The target is the molybdopterin synthase sulfur carrier subunit from Planctomycetes bacterium RBG_16_64_10.

Target sequence: MPIVRLPRHLIHQIAAPSECRAAGVTVAEVLADLERQFPGVRDYVVDDRGVMRQYVNIFIGQQWVQDRIGLSDPVAETDEIMVMQALSGG

Starting minibinder sequence: DRLFELYLALLGAKDKEEFASVFREFMFELTNYLEDFPIEYDEEFRRFYKAFRQIYNDFKNGKSIEETINDFVEVYIRFMEYVKKIEQ

Predicted starting complex, target first:
């Protein structure tokens, strides 16, 4: 399972760990698995339409997530995923 | 401090893979670092964040490690000067 690293702001809001493993072969699937483990993660990352929030970014290995709407970017079992919120701006 | 350790590691990276890995880690740690500052500084910090992100993107699009380091150092120094100023 890929390793997921979560931003400090999120782990303080919902008491999630800074690092965990999550199942999935796309960003969307990984996010769904994170939500099952730690309720509240999905709302942090996407809005009510399921679109990534403007100030949230995700590294999948060395690449920024490309599909911010469908979250269809592929995720390998060996990938490290970093979820970041650069600034709290709304 | 963690950001400075990552800055030094970036300057010492041996190949493109290590460079990208350390730069990614810097970006991650930068976002955590910036959360500690009052919201009135967010606009300026967003400019610095975007500058670092653009440097990384240019690197991934083919810019050399040497050119990328030069750009990174310039932005990092200005960033740290700004931080030092607001912490006075």
């Amino acid at each position: 399972m890929p390793i997921v690293r979560l931003p400090r702001h999120l782990i303080h809001q919902i008491a999630a760990p800074s690092e965990c493993r999550a199942a999935g072969v796309t960003v969307a699937e990984v996010l769904a698995d994170l939500e099952r483990q730690f309720p509240g993660v999905r709302d942090y990352v996407v809005d009510d339409r399921g679109v990534m929030r403007q100030y949230v970014n995700i590294f999948i290995g060395q690449q920024w997530v490309q599909d911010r709407i469908g979250l269809s970017d592929p995720v390998a079992e060996t990938d490290e995923i970093m979820v970041m919120q650069a600034l709290s701006g709304g | 401090d963690r950001l400075f350790e990552l800055y030094l590691a970036l300057l010492g990276a041996k190949d493109k893979e290590e460079f990208a890995s350390v730069f990614r880690e810097f970006m991650f740690e930068l976002t955590n670092y910036l959360e500690d500052f009052p919201i009135e500084y967010d606009e300026e910090f967003r400019r610095f964040y975007k500058a670092f992100r653009q440097i990384y993107n240019d690197f991934k699009n083919g810019k050399s490690i040497e050119e990328t380091i030069n750009d990174f150092v310039e932005v990092y120094i200005r960033f740290m000067e700004y931080v030092k100023k607001i912490e006075q």

All structures and binding effects described here are predicted by computation, and none is measured.

## Design 1: M27Q, E35D and N57L

The M27Q, E35D and N57L variant is predicted to be far less able to bind the target. In the starting binder, M27 lies against target F59 and W64, N57 hydrogen-bonds to W64, and E35 forms a salt bridge with target R8 while contacting H9. The variant cannot be placed reliably on the target, so its contacts are unknown and the loss cannot be assigned to one substitution.

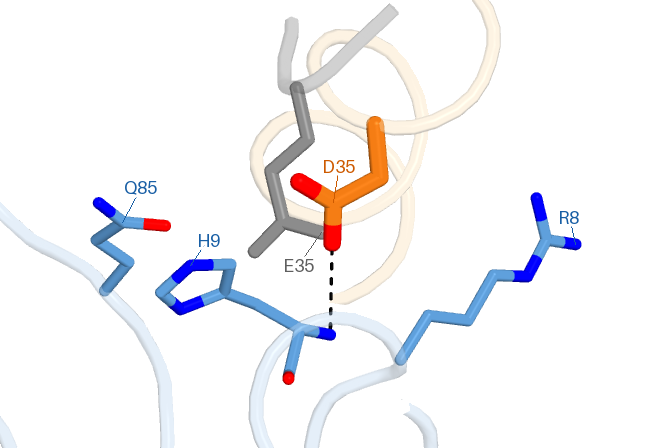
Binder substitution E35D near target R8, H9 and Q85, with the old side chain gray, the new one orange and target residues blue. Here and below, any dashes link polar atoms that lie close in one sampled model; the discussion ignores those that don't recur across predictions.

## Design 2: T31A

As a result of T31A, predicted affinity increases. T31, in binder helix 2, rests against target M84, Q85 and A86, whereas alanine touches only M84. One helical turn away, binder E35 gives up its hydrogen bond to the target H9 backbone, meets A86, and bonds to Q85 and the L87 backbone. A smaller side chain probably lets this target loop settle more comfortably against the helix. This design becomes the parent sequence.

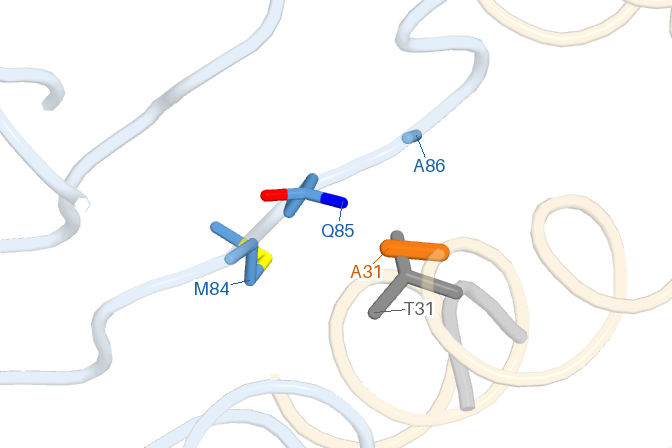
Binder substitution T31A beside target M84, Q85 and A86.

## Design 3: L34W and K60Q

L34W with K60Q brings a large predicted loss in complex formation. Tryptophan touches target L87 just as leucine does, gaining no new partner for its bulk. In helix 3, glutamine bonds to the backbone of target Q62 but lacks the lysine's packing against that residue. Binder A20 also parts from Q62, and E35 from target Q85 and A86. Crowding by tryptophan is plausible, though either substitution could be responsible.

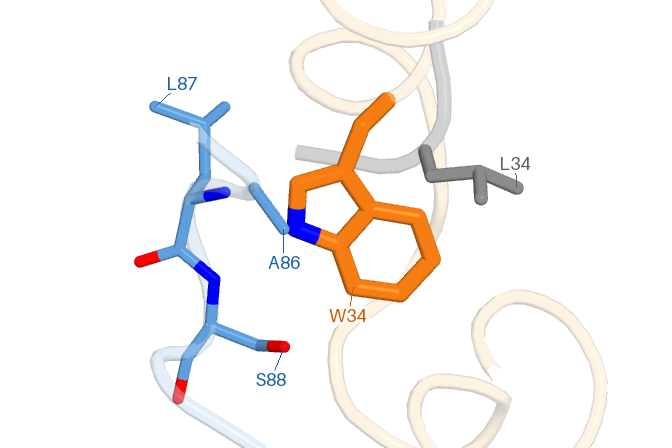
Binder substitution L34W beside target A86, L87 and S88.

## Design 4: R24E

If R24E is made, the binder is expected to bind much worse. Arginine stretches from helix 2 across target F59, G61, Q62 and M82 and hydrogen-bonds to the G61 backbone. Glutamate keeps only F59 and Q62, and binder A20 loses Q62. A carboxylate seems poorly suited to this partly nonpolar patch, especially near target E80, which forms a salt bridge with R24 in the starting complex.

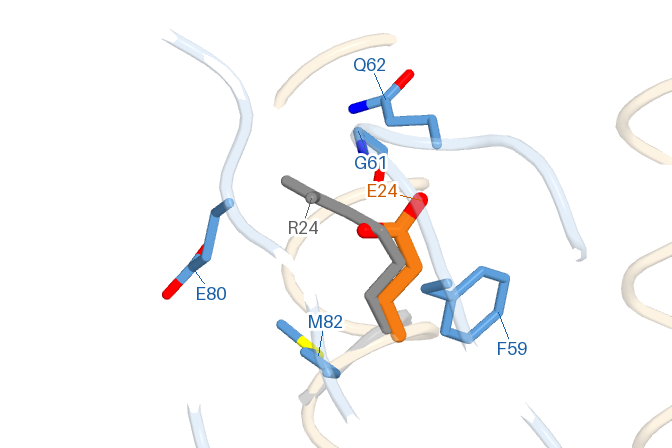
Binder substitution R24E among target F59, G61, Q62, E80 and M82.

## Design 5: R24V and N32D

The combination of R24V and N32D is modelled as stabilizing for binding. Valine gives up target G61 but keeps F59, Q62 and M82, while binder E17 and S21 gain hydrogen bonds to Q62. D32, like the asparagine before it, bonds to the backbone of target R8, and it also touches P7. A compact nonpolar group at 24 and a negative charge beside R8 both make chemical sense, but this design does not separate their effects. Both enter the parent sequence.

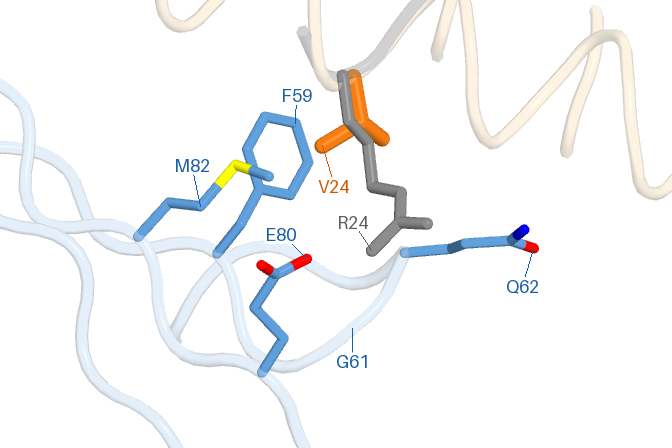
Binder substitution R24V among target F59, G61, Q62, E80 and M82.

## Design 6: R46L, R53K and K60L

Here R46L, R53K and K60L, all in helix 3, are examined, and predicted binding is essentially unaffected. Leucine at 46 preserves the contact with target L87. K53 stays against target W64 and bonds to target N57, but sits near the like charge of target R68. L60 loses the hydrogen bond to target Q62 and only grazes that loop. Small gains and losses may cancel, and the parent sequence stands.

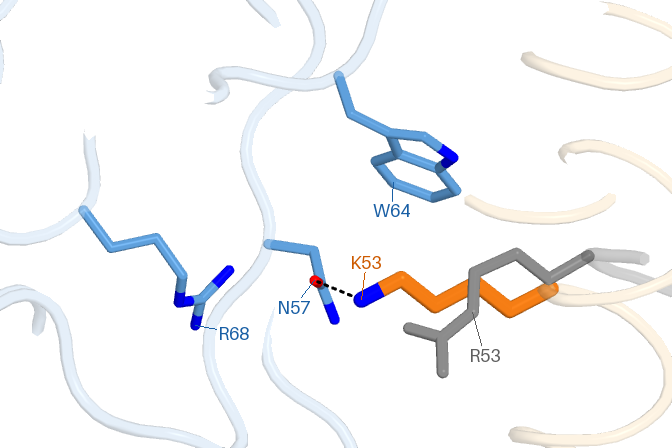
Binder substitution R53K near target N57, W64 and R68.

## Design 7: E35Y

The E35Y variant is predicted to be less able to bind. Glutamate hydrogen-bonds to target Q85 and S88 and to the backbone of L87 and S88. Tyrosine gives up these bonds, lying against target H9 and Q85 and pairing its backbone with that of A86. Binder L34 loses target L87, and binder I39 and D42 lose G89. In this parent sequence, the ring apparently does not repay the lost hold on the target's tail.

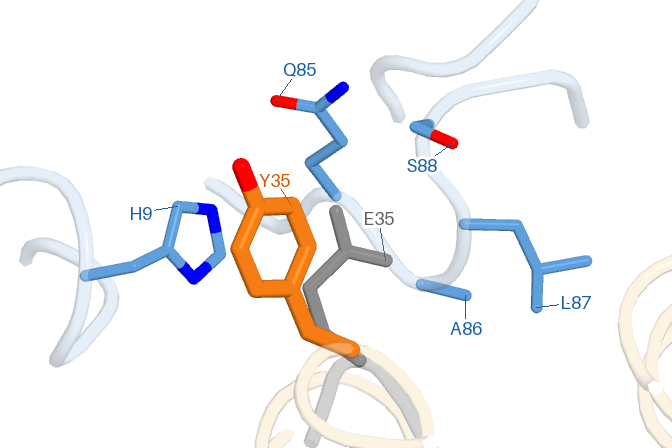
Binder substitution E35Y near target H9, Q85, A86, L87 and S88.

## Design 8: E17L, Y49S and N57V

With E17L, Y49S and N57V, predicted affinity falls sharply. In the parent sequence, E17 hydrogen-bonds to target Q62, Y49 rests on A86, and binder N57 bonds to W64. The substitutions remove polar groups at 17 and 57 and an aromatic ring at 49, and no dependable complex emerges. As in design 1, binder N57 is replaced, which casts suspicion on that change without isolating it.

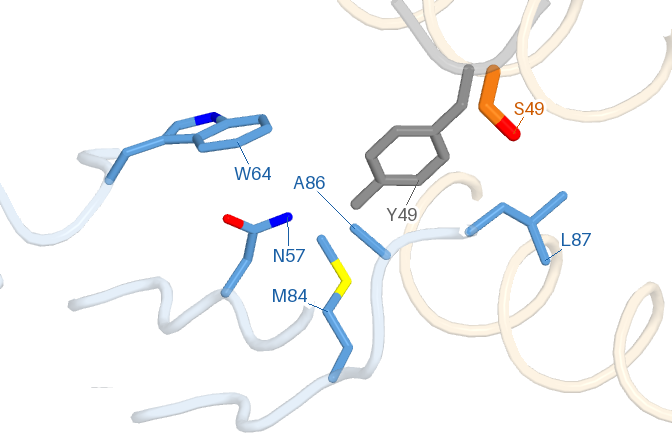
Binder substitution Y49S near target N57, W64, M84, A86 and L87.

## Design 9: D42F, F45K and K60L

D42F, F45K and K60L together give a predicted gain in complex formation. F42 trades the aspartate's hydrogen bond to the target G89 backbone for packing against G89, and it still touches L87. K45 also keeps L87, presumably through its aliphatic stem, and binder Y49 now reaches it too. L60 loses the bond to target Q62 and makes only glancing contact. A better nonpolar seat for target L87 may explain the gain, although no substitution is isolated. All three are carried forward.

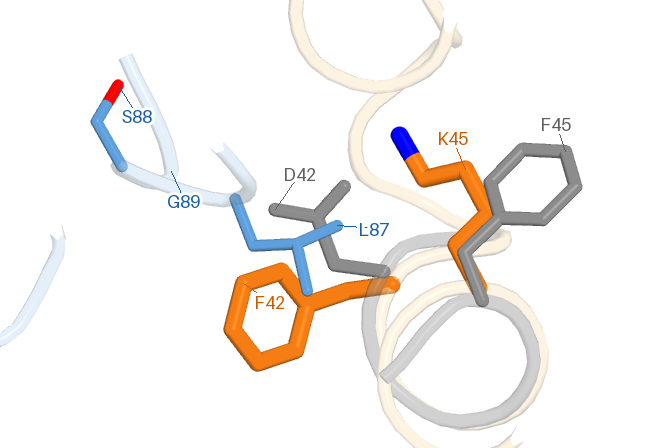
Binder substitutions D42F and F45K beside target L87, S88 and G89.

## Design 10: R53S and L60Q

If R53S and L60Q are made, the binder is expected to bind worse. Arginine at 53 lies against target W64, whereas serine makes no lasting contact with the target. Q60 adds a hydrogen bond to target Q63, where leucine merely brushes past. Uncovering the tryptophan ring is the likelier cost, since a surface hydrogen bond must compete with water and often yields little.

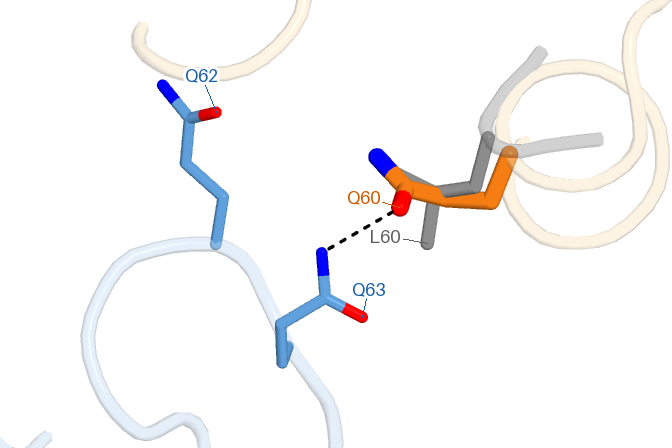
Binder substitution L60Q near target Q62 and Q63.

## Design 11: E35Y, Y49F and F72L

The set of E35Y, Y49F and F72L is computed to stabilize binding. Y35 replaces the glutamate's side-chain hydrogen bonds with broad packing over target H9 and Q85 through S88, plus a backbone bond to A86. F49 loses the tyrosine's bond to target N57 and its contact with L87, but lies against N57, M84 and A86. Binder A31 and L34 also meet A86. Position 72, in helix 4, stays off the interface.

Tyrosine covers more of the target's tail than in design 7, so its value seems to depend on its surroundings, perhaps F49 or the substitutions from design 9. This design becomes the parent sequence.

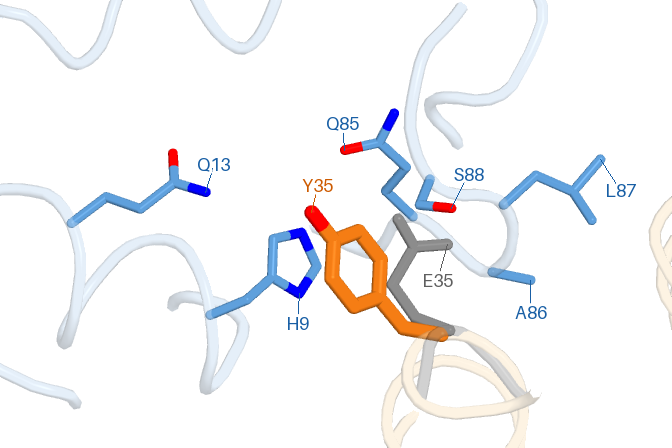
Binder substitution E35Y near target H9, Q13, Q85, A86, L87 and S88.

## Design 12: E17N

Predicted binding is much the same with E17N. Asparagine keeps the glutamate's hydrogen bond to target Q62 and adds one through its backbone. Either polar side chain can evidently partner the glutamine, and the negative charge appears dispensable. The parent sequence keeps E17.

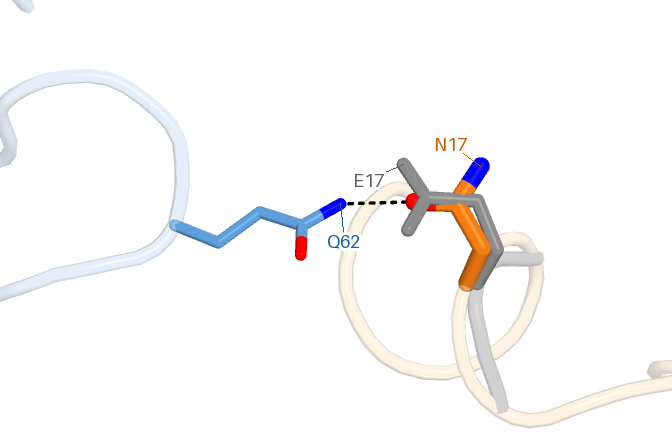
Binder substitution E17N beside target Q62.

## Design 13: R46L, R53K and T68S

The R46L, R53K and T68S variant is predicted to bind about as well as the parent sequence. L46 retains target L87 and adds Y55. K53 reproduces the arginine's bond to target N57 and its packing against W64, while binder position 68 lies away from the target. As in design 6, lysine seems an adequate stand-in at 53. None of the substitutions is kept.

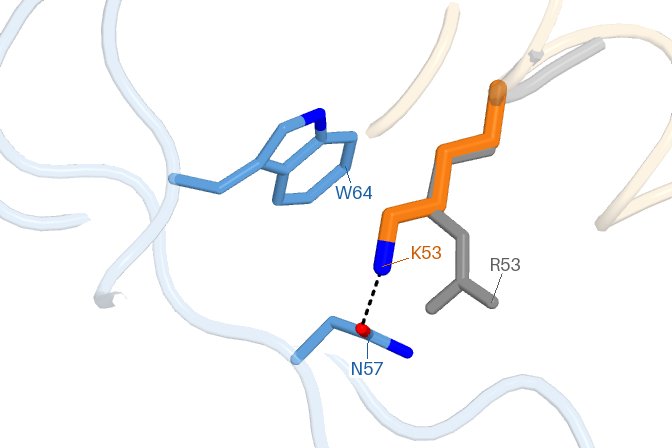
Binder substitution R53K beside target N57 and W64.

## Design 14: V24R, A31S and F49Y

As a result of V24R, A31S and F49Y, predicted affinity drops steeply. R24 regains its bond to the target G61 backbone, but binder E17 and S21 lose theirs to Q62. S31 keeps the alanine's contacts and bonds to the backbone of target Q85 and A86. Y49 bonds to target N57 but leaves M84. The new hydrogen bonds may not repay the cost of stripping water from polar groups beside nonpolar surfaces.

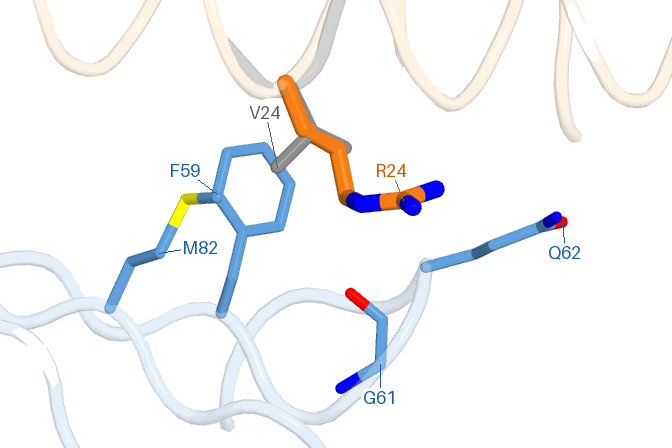
Binder substitution V24R among target F59, G61, Q62 and M82.

## Design 15: K50E

K50E makes no appreciable difference to predicted complex formation. Neither lysine nor glutamate at this helix 3 position holds a steady contact with the target, which probably explains why reversing the charge is tolerated. The parent sequence is unchanged.

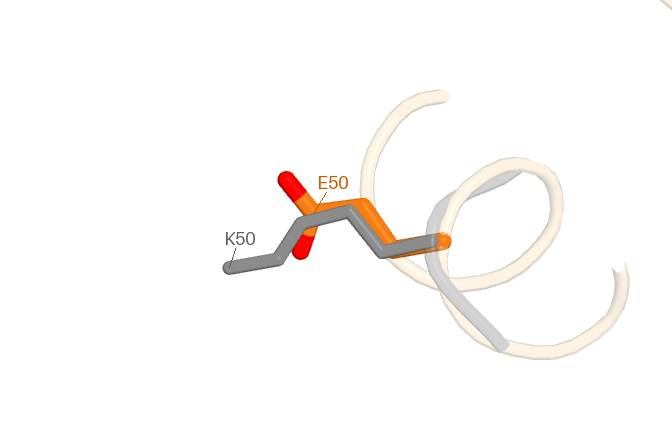
Binder substitution K50E, with no target residue close enough to be drawn.

## Design 16: V24R

If V24R is made alone, the binder is expected to bind worse. Arginine keeps the valine's contacts with target F59, Q62 and M82 and bonds to the G61 backbone, but binder E17, A20 and S21 all lose Q62. The long side chain probably keeps that loop from settling against helix 2. The loss is smaller than in design 14, suggesting that A31S, F49Y or both add a penalty there.

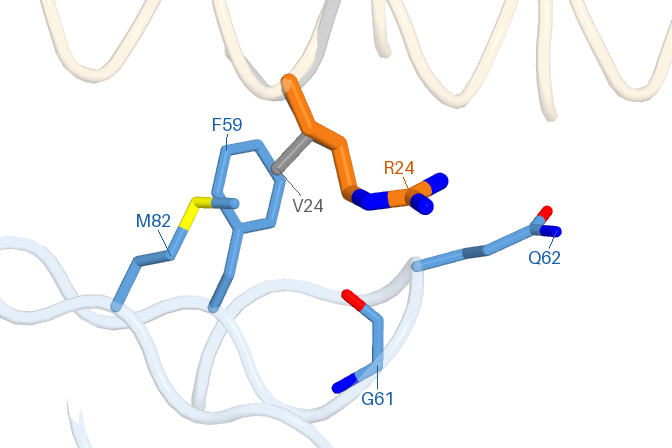
Binder substitution V24R beside target F59, G61, Q62 and M82.

## What the predictions favor

Design 11 is the best overall, with a confidently modelled interface and far better predicted binding than the starting binder. It carries R24V, T31A, N32D, E35Y, D42F, F45K, Y49F, K60L and F72L.

Final sequence: DRLFELYLALLGAKDKEEFASVFVEFMFELADYLYDFPIEYFEEKRRFFKAFRQIYNDFLNGKSIEETINDLVEVYIRFMEYVKKIEQ

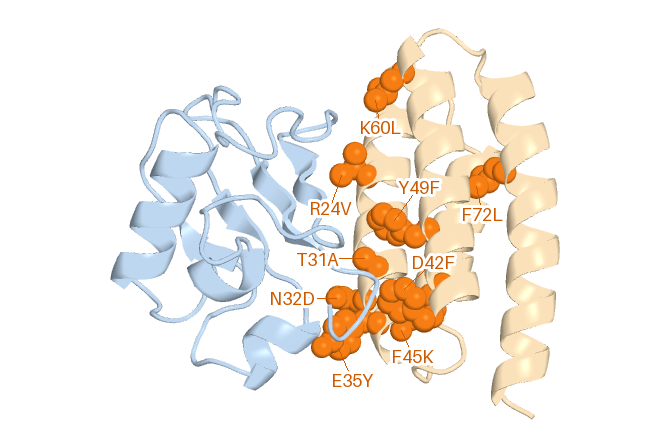
The whole final complex, with the target pale blue, the binder pale orange and side chains that differ from the start as orange spheres.

The predictions favor a nonpolar core on binder helices 2 and 3 covering target F59, W64, M82, M84 and A86. It uses compact valine at 24, small alanine at 31 and phenylalanine at 49, together with M27, F28 and Y56, which remain from the start. Binder F42, K45 and R46 surround target L87. Tyrosine at 35 covers the target's tail in this setting, though glutamate is preferred in an earlier parent sequence.

Around the core, the favored design places polar residues at 17 and 21 for target Q62, and acids at 25 and 32 for target R5 and R8. Target W64 is met by binder N57 and a long basic side chain at 53.

The predictions argue against glutamate or arginine at 24, and against adding hydrogen bonds at the expense of close packing. More tentatively, because these changes occur only in combinations, they disfavor tryptophan at 34, serine at 31, 49 or 53, and nonpolar replacements for binder N57.